# Mutating a minibinder against a Bacillus VOC family protein

The target was a VOC family protein from Bacillus.

Target sequence: MNILAVVPRLYVSDLQTHLEFYKILLEQETPHEFQMNGTHVIRFTNLLLIEELNETIKNHVAATIVIDDLNEVRKLILNYNGVMITEPIQVPTGIKMIVRHPDGNIIEYIEPTLK

Starting binder sequence: SKEETLDEGFSYLADMEAFEIMLNRARREGGPEAEKEVKFAEGMIAMFEKEFSEFMAEVEKNQ

Here is the predicted structure of the unmutated complex.
């Protein structure tokens, strides 16, 4: 199996304090800034920076990972006592699942339909 | 719940960025399937942009 893309979701308590660091790190001067349901979000090409003021971060999806063999990941997750939050489901872009890794991190996986 | 609504919104955004990464790789590397991969990724990005717009309109209507 091969990892095709990773899009992390980073949660910070104060967006403005850290914004310049991420602009420099990612070499992106003009990320898309907006609010979603009162939550401040900054969309970079390769990650989401999200302002989170409470302590429920462990209940959020931490990343989206695109791979070419979702069933192999499912087997590996279950083999190491991870948990399926959703089973694989067909979507227009391919097959998607949400899992809890053995360490408690919640990850969204997608296998695109490349034909 | 509010957390579930936010996670749904973040999923749309993450999906768009994931296909953007794949699009950029296909353009950079080329190859015999590159044109098909580019068109597929462009179509998926456009679809998610539309769905995200509709999602955001619904969320803002409840403000």
């Amino acid at each position: 199996m091969n990892i095709l893309a990773v899009v992390p979701r980073l949660y910070v308590s104060d967006l403005q304090t850290h914004l310049e660091f991420y602009k420099i790190l990612l070499e992106q001067e003009t990320p898309h800034e907006f609010q979603m349901n009162g939550t401040h979000v900054i969309r970079f090409t390769n990650l989401l920076l999200i302002e989170e003021l409470n302590e429920t971060i462990k209940n959020h999806v931490a990343a989206t990972i695109v791979i070419d063999d979702l069933n192999e990941v499912r087997k590996l997750i279950l083999n190491y006592n991870g948990v399926m939050i959703t089973e694989p489901i067909q979507v227009p872009t391919g097959i998607k699942m949400i899992v809890r890794h053995p360490d408690g991190n919640i990850i969204e996986y997608i296998e695109p339909t490349l034909k | 719940s509010k957390e579930e609504t936010l996670d749904e919104g973040f999923s749309y955004l993450a999906d768009m960025e994931a296909f953007e990464i794949m699009l950029n790789r296909a353009r950079r590397e080329g190859g015999p399937e590159a044109e098909k991969e580019v068109k597929f990724a462009e179509g998926m990005i456009a679809m998610f942009e539309k769905e995200f717009s509709e999602f955001m309109a619904e969320v803002e209507k409840n403000q």

All structures and outcomes below were computed, and none was confirmed by experiment.

## 1. Position 18

The binder was altered from A to I at position 18, and its predicted grip on the target loosened. In the first helix, A18 had only grazed target A5, V7 and V66. The candidate could not be placed confidently, so the cause was uncertain, although a branched isoleucine may have needed more room than the site offered. The starting design remained the reference, the best design so far and the basis for the next candidate.

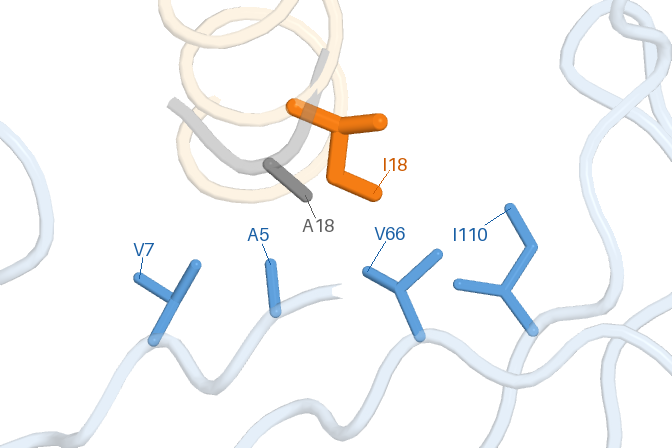
A to I at binder position 18 near target A5, V7 and V66, with the old side chain gray, the new one orange and target residues blue. Each close-up shows one of several predicted models, with close polar atoms joined by dashes; only those that persist from model to model count as bonds in the text.

## 2. Position 7

Mutating D to E at position 7 yielded a tighter predicted binder. D7 had formed a hydrogen bond with target H60. Longer by one methylene group, E7 made a salt bridge with target R9 and packed against target V61. The extra reach apparently outweighed both the nearby negative charge of target E108 and the loss of packing by binder F10 on target R9 and binder F55 on target M36. This candidate became the reference.

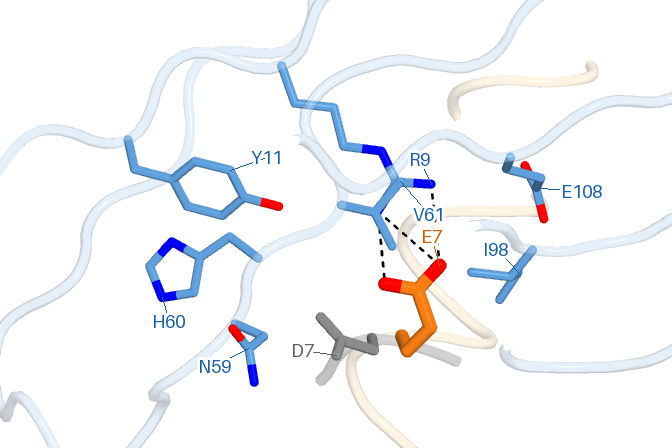
D to E at binder position 7, with target R9, H60, V61 and E108.

## 3. Position 7

Changing E to R at position 7 was expected to weaken binding. The salt bridge to target R9 and the packing on target V61 disappeared, and arginine found no lasting partner. Its positive charge probably suited the neighborhood of target R9 poorly. The reference kept E7.

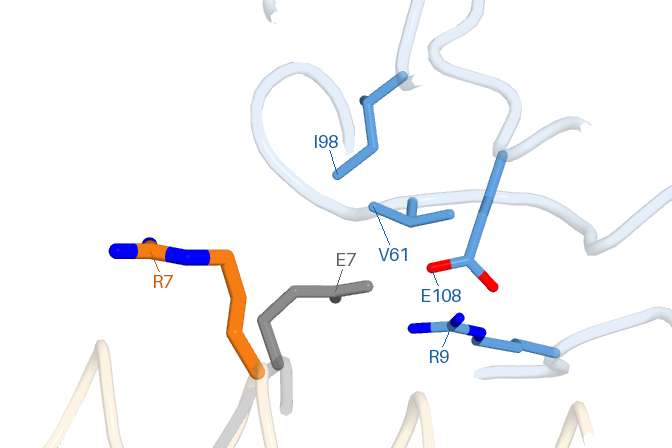
E to R at binder position 7, with target R9, V61 and E108.

## 4. Position 15

When D to Q at position 15 was compared with the reference, the candidate held a large advantage in predicted binding. D15, in the first helix, had formed a salt bridge with target K96 but also lay near the like charge of target E108. Neutral Q15 packed against target I110, while binder L13 gained contact with target M36 and binder A14 with target T64. Relief of repulsion and better packing seemed worth more than the salt bridge. Q15 was carried forward.

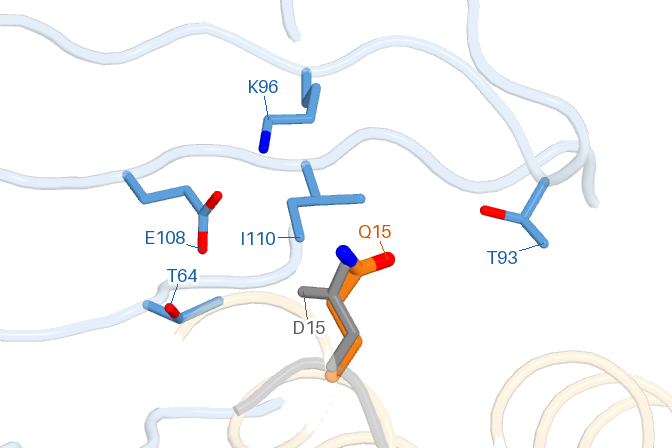
D to Q at binder position 15, with target K96, E108 and I110.

## 5. Position 7

The binder was changed from E to D at position 7, and predicted binding was impaired. E7 had paired with target R9 and packed on target V61 and I98, whereas D7 scarcely reached that arginine. Binder S11 also lost a hydrogen bond to target K96. Since both acids carry the same charge, length was the likely difference. E7 stayed.

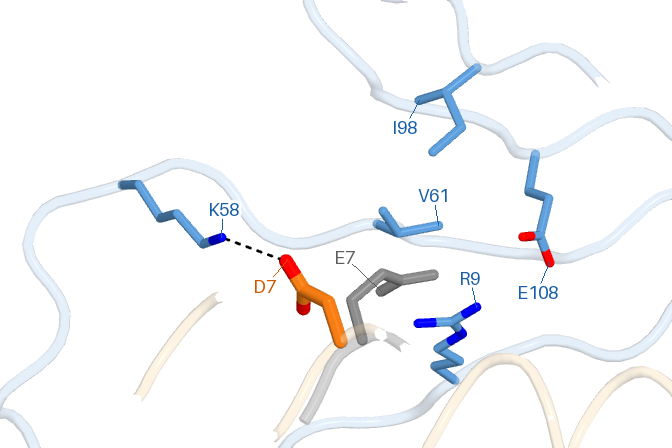
E to D at binder position 7, with target R9, V61 and I98.

## 6. Position 36

Altering K to Q at position 36 left the modelled grip about as it was. Neither side chain made a persistent target contact from this site in the second helix, so removing the charge presumably mattered little. The reference was unchanged.

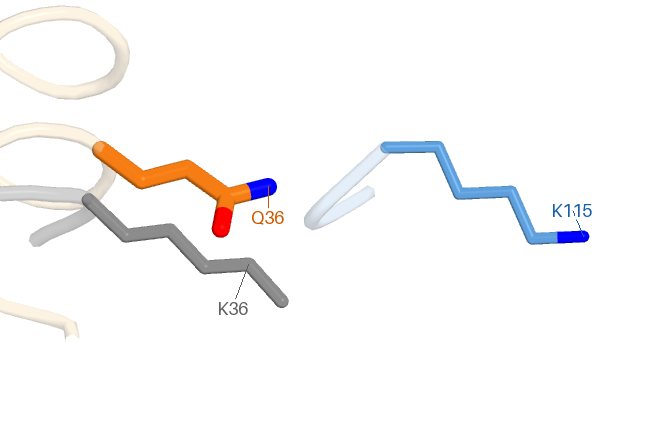
K to Q at binder position 36, with target K115.

## 7. Position 17

The mutation E to S at position 17 produced a binder predicted to hold the target more tightly. E17 had packed on target V7 and R43, with a salt bridge to that arginine and a hydrogen bond to the backbone of target N46. S17 packed on target V7 and T45 and formed hydrogen bonds with target R43 and the backbone of target F44. Binder L13 also gained contact with target R43. A small hydroxyl-bearing residue may have let the first helix fit these strands better. S17 entered the reference.

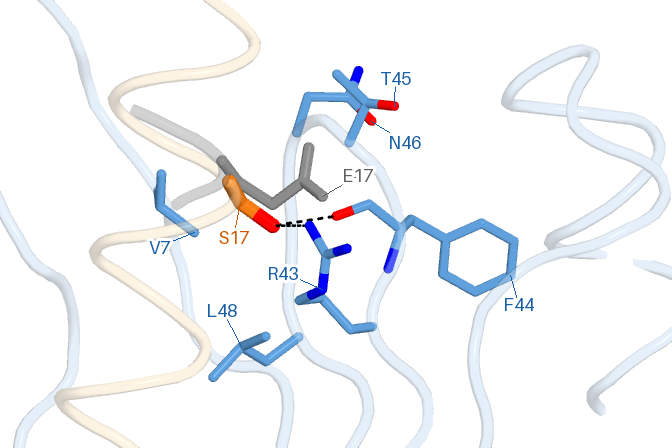
E to S at binder position 17, with target V7, R43, F44 and T45.

## 8. Positions 3, 10 and 51

Adding E to T at position 3, F to D at position 10 and E to Y at position 51 was expected to make little difference to binding. Binder positions 3 and 51 had at most faint contacts before and after. F10 had packed on target M36, T39, V41 and I50, a patch that D10 only skimmed. Elsewhere, binder A14 and F55 gained packing and binder M47 lost some. The contacts did not clearly explain why losing the ring was tolerated. None of the mutations was kept.

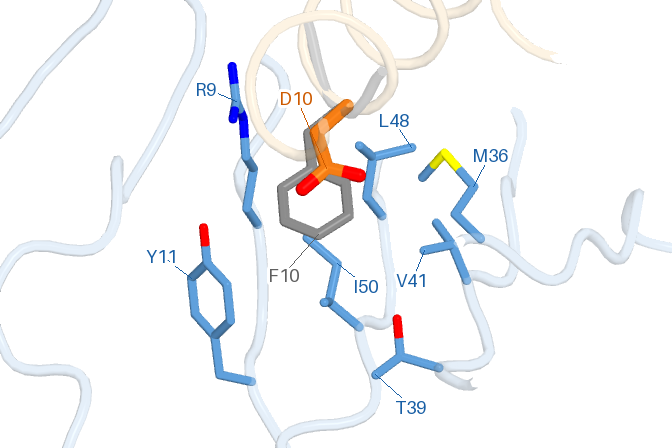
F to D at binder position 10, with target M36, T39, V41 and I50.

## 9. Position 19

Set against the reference, F to Y at position 19 gave a tie in predicted binding. Both rings rested on target P112, and the added hydroxyl made no hydrogen bond to the target. New packing by binder F10 and A14 brought no evident benefit, and F19 was retained.

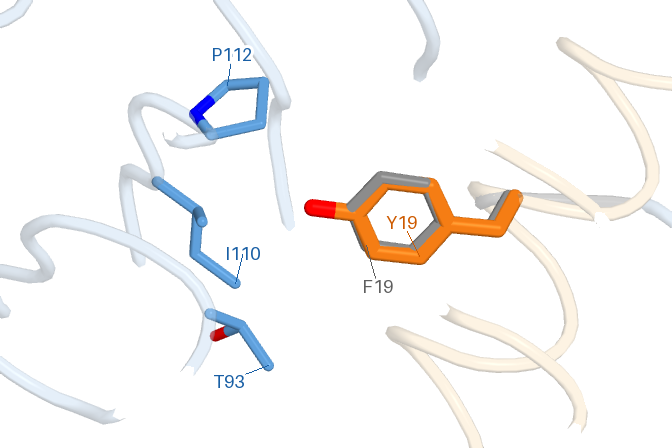
F to Y at binder position 19, with target T93, I110 and P112.

## 10. Position 13

The binder was changed from L to I at position 13, with no net effect on computed binding. Both isomers packed against target F34, V41, R43 and L48, although neighboring contacts shifted. This largely hydrophobic patch appeared to accept either branching pattern. L13 stayed.

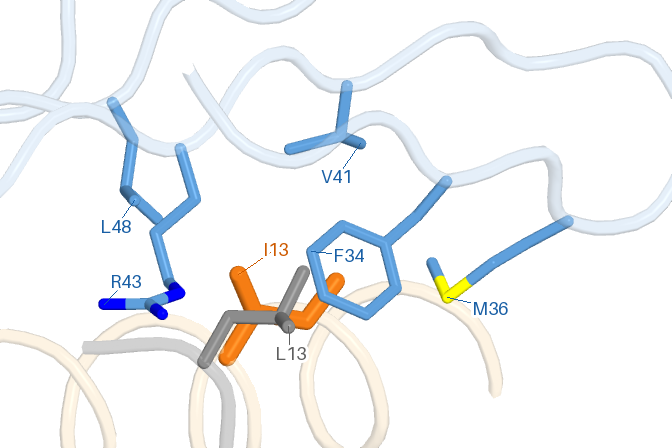
L to I at binder position 13, with target F34, V41, R43 and L48.

## 11. Position 22

After the binder was altered from M to Y at position 22, its predicted grip was much the same. Either residue, late in the first helix, lay against target L4, suggesting that a flexible chain and a ring supplied similarly useful nonpolar surface. The reference kept M22.

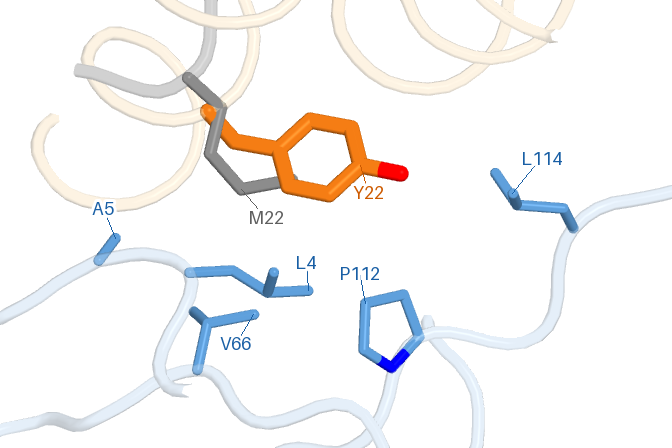
M to Y at binder position 22, with target L4, A5 and V66.

## 12. Positions 21, 40 and 48

Applied together, I to Q at position 21, F to Y at position 40 and F to L at position 48 yielded a tighter predicted binder. I21 had packed on target A5 and N46. Q21 packed on target A5 and T45, and its amide formed hydrogen bonds to the backbone of target V6 and T45.

In the second helix, F40 had rested on target P112, T113 and L114, whereas Y40 hydrogen-bonded to the backbone of target T113 and packed on target K115. Binder L48 preserved the contact with target T93. Binder E3 also engaged the target loop from I57 to N59. This comparison could not assign the gain to any one mutation, and all three were carried forward.

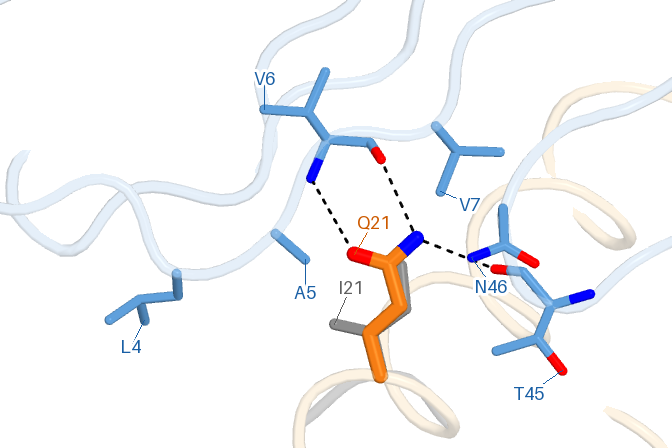
I to Q at binder position 21, with target A5, V6, T45 and N46.

## 13. Positions 10, 56 and 59

Introducing F to L at position 10, M to W at position 56 and V to L at position 59 was expected to leave binding about the same. L10 kept much of the ring's hydrophobic packing. W56 spread from target M36 onto target F34 and Q35, and L59 reached target M36. Binder E3, however, lost its loop contacts. Gains and losses may have cancelled, and the reference stood.

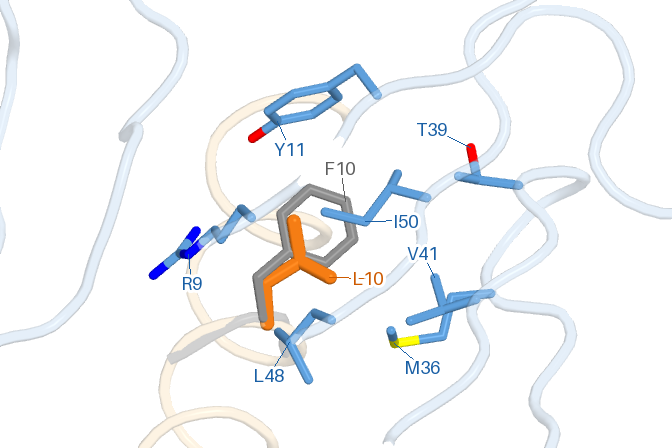
F to L at binder position 10, with target M36, V41, L48 and I50.

## 14. Position 3

The comparison of E to Q at position 3 with the reference ended level in predicted binding. E3 had packed on target I57 and hydrogen-bonded to the backbone of target K58 and N59, while Q3 held no stable contact. These interactions at the start of the helix therefore seemed to contribute little. E3 was retained.

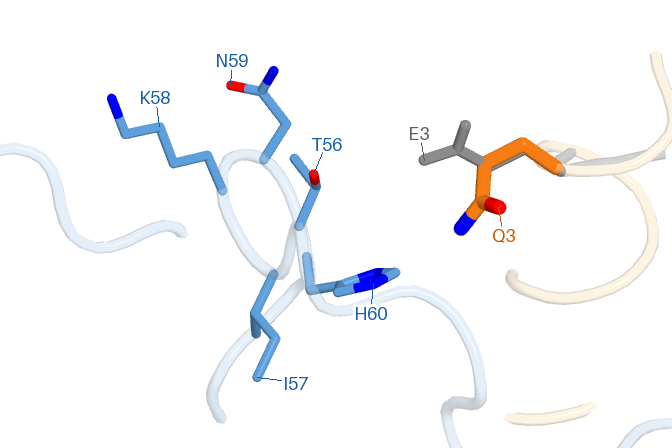
E to Q at binder position 3, with target I57, K58 and N59.

## 15. Position 25

The binder was changed from R to A at position 25, and no net effect on modelled binding followed. Alanine gave up the hydrogen bond to the backbone of target L4, and binder E3 again released its loop. A bond from a long, flexible side chain may barely have repaid the cost of holding it still. R25 stayed.

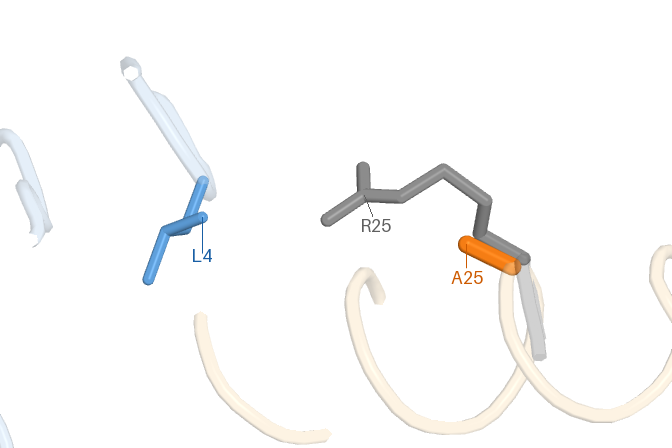
R to A at binder position 25, with target L4.

## 16. Position 21

Altering Q to I at position 21 kept the predicted grip essentially as it was. Isoleucine returned to target A5 and N46, without the hydrogen bonds to the backbone of target V6 and T45. This reversal suggested that the gain in candidate 12 owed more to position 40, position 48 or both. The reference kept Q21.

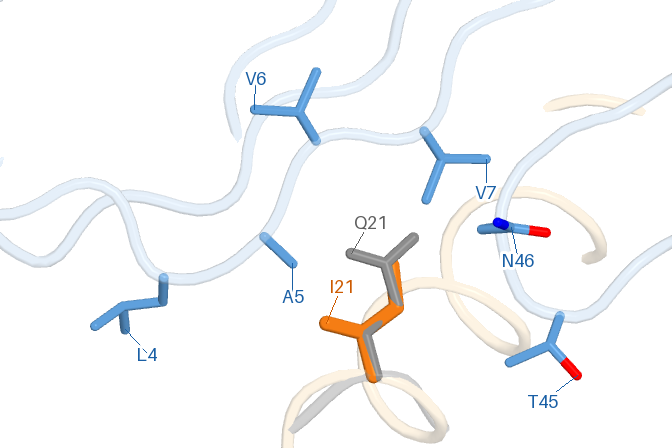
Q to I at binder position 21, with target A5, V6, T45 and N46.

## 17. Position 36

Mutating K to Y at position 36 yielded a binder predicted to match the reference. K36 had only brushed target K115, whereas Y36 packed against it and hydrogen-bonded to its backbone. That residue ends the target chain and may have been too mobile to reward another contact. The mutation was set aside.

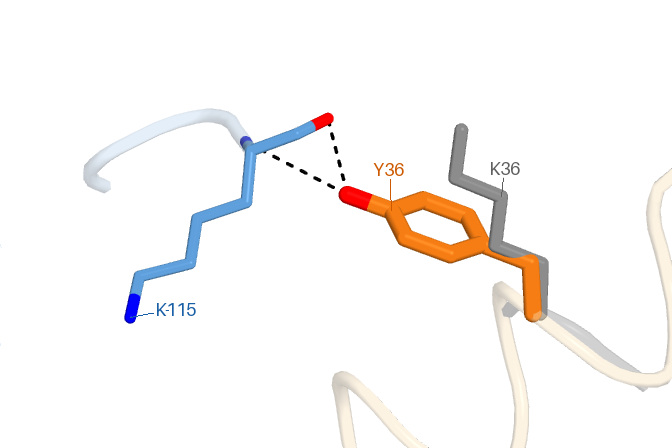
K to Y at binder position 36, with target K115.

## 18. Positions 11, 37 and 40

Adding S to K at position 11, E to F at position 37 and Y to N at position 40 was expected to weaken binding. K11 replaced serine's hydrogen bond to target E108 with packing and brought a positive charge near target K96. F37 traded a salt bridge with target K115 for contact with target L114. The shorter N40 lost the backbone hydrogen bond to target T113 and hardly reached target K115. Any of these changes could have contributed, and none was adopted.

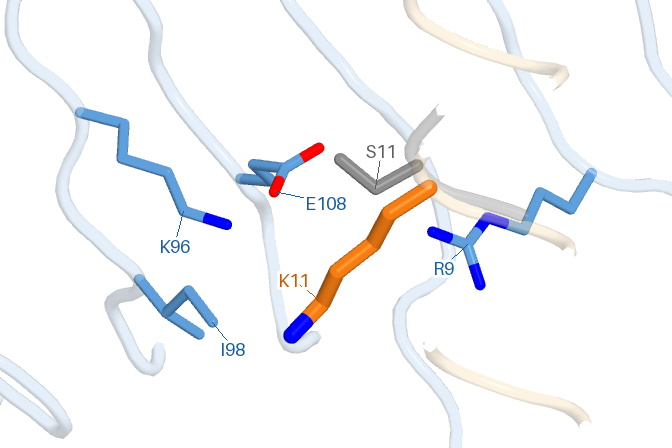
S to K at binder position 11, with target K96 and E108.

## 19. Position 48

When L to Y at position 48 was weighed against the reference, predicted binding favored the reference. Tyrosine kept the packing on target T93 and added a hydrogen bond to it, while binder E3 and F10 lost distant loop contacts. Similar losses had been tolerated in candidate 14, so the contacts left this result unexplained. The binder kept L48.

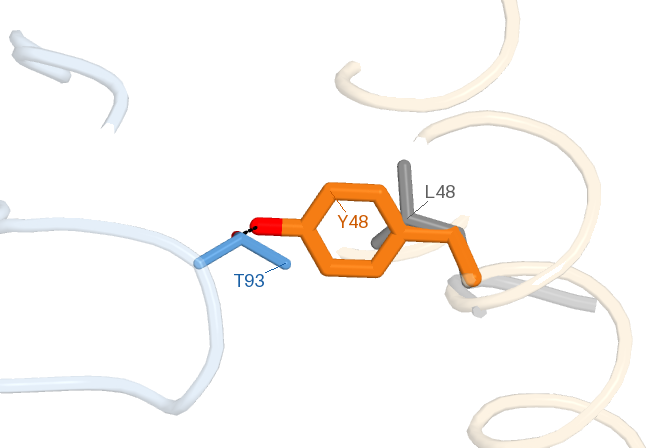
L to Y at binder position 48, with target T93.

## The resulting design

Candidate 12 was the best overall, with predicted binding far better than that of the start. It carried D to E at position 7, D to Q at position 15, E to S at position 17, I to Q at position 21, F to Y at position 40 and F to L at position 48, and its interface was modelled with confidence.

Final binder sequence: SKEETLEEGFSYLAQMSAFEQMLNRARREGGPEAEKEVKYAEGMIAMLEKEFSEFMAEVEKNQ

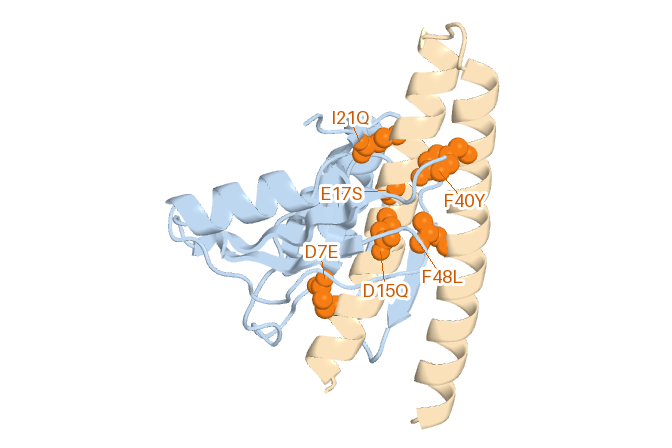
The whole final complex, with the target pale blue, the binder pale orange and side chains that differ from the start as orange spheres.

## What the predictions favored

The clearest preferences lay along the binder's first helix. The predictions favored an acid at position 7 long enough to reach target R9, neutral glutamine at position 15 against target I110 and T93, and a small serine at position 17 bonding to target R43 and the neighboring backbone. At position 18, alanine was preferred to isoleucine.

Around these sites, binder F10, L13, F52 and M56 covered the hydrophobic surface that includes target F34 and M36, while binder F19 and M22 met target P112 and L4, respectively. Positions 10, 13, 19 and 22 tolerated the substitutions tried. In the second helix, the favored combination put tyrosine at position 40 beside the target's tail and leucine at position 48 on target T93, though their separate shares of the gain were unresolved.

The predictions argued against aspartate or arginine at binder position 7, aspartate at 15, glutamate at 17 and tyrosine at 48, as well as the combination of K11, F37 and N40. Adding or removing contacts at binder positions 3, 21, 25 and 36 changed little. Side-chain length and the surrounding charges appeared to be better guides to predicted binding than the mere presence of another hydrogen bond or salt bridge.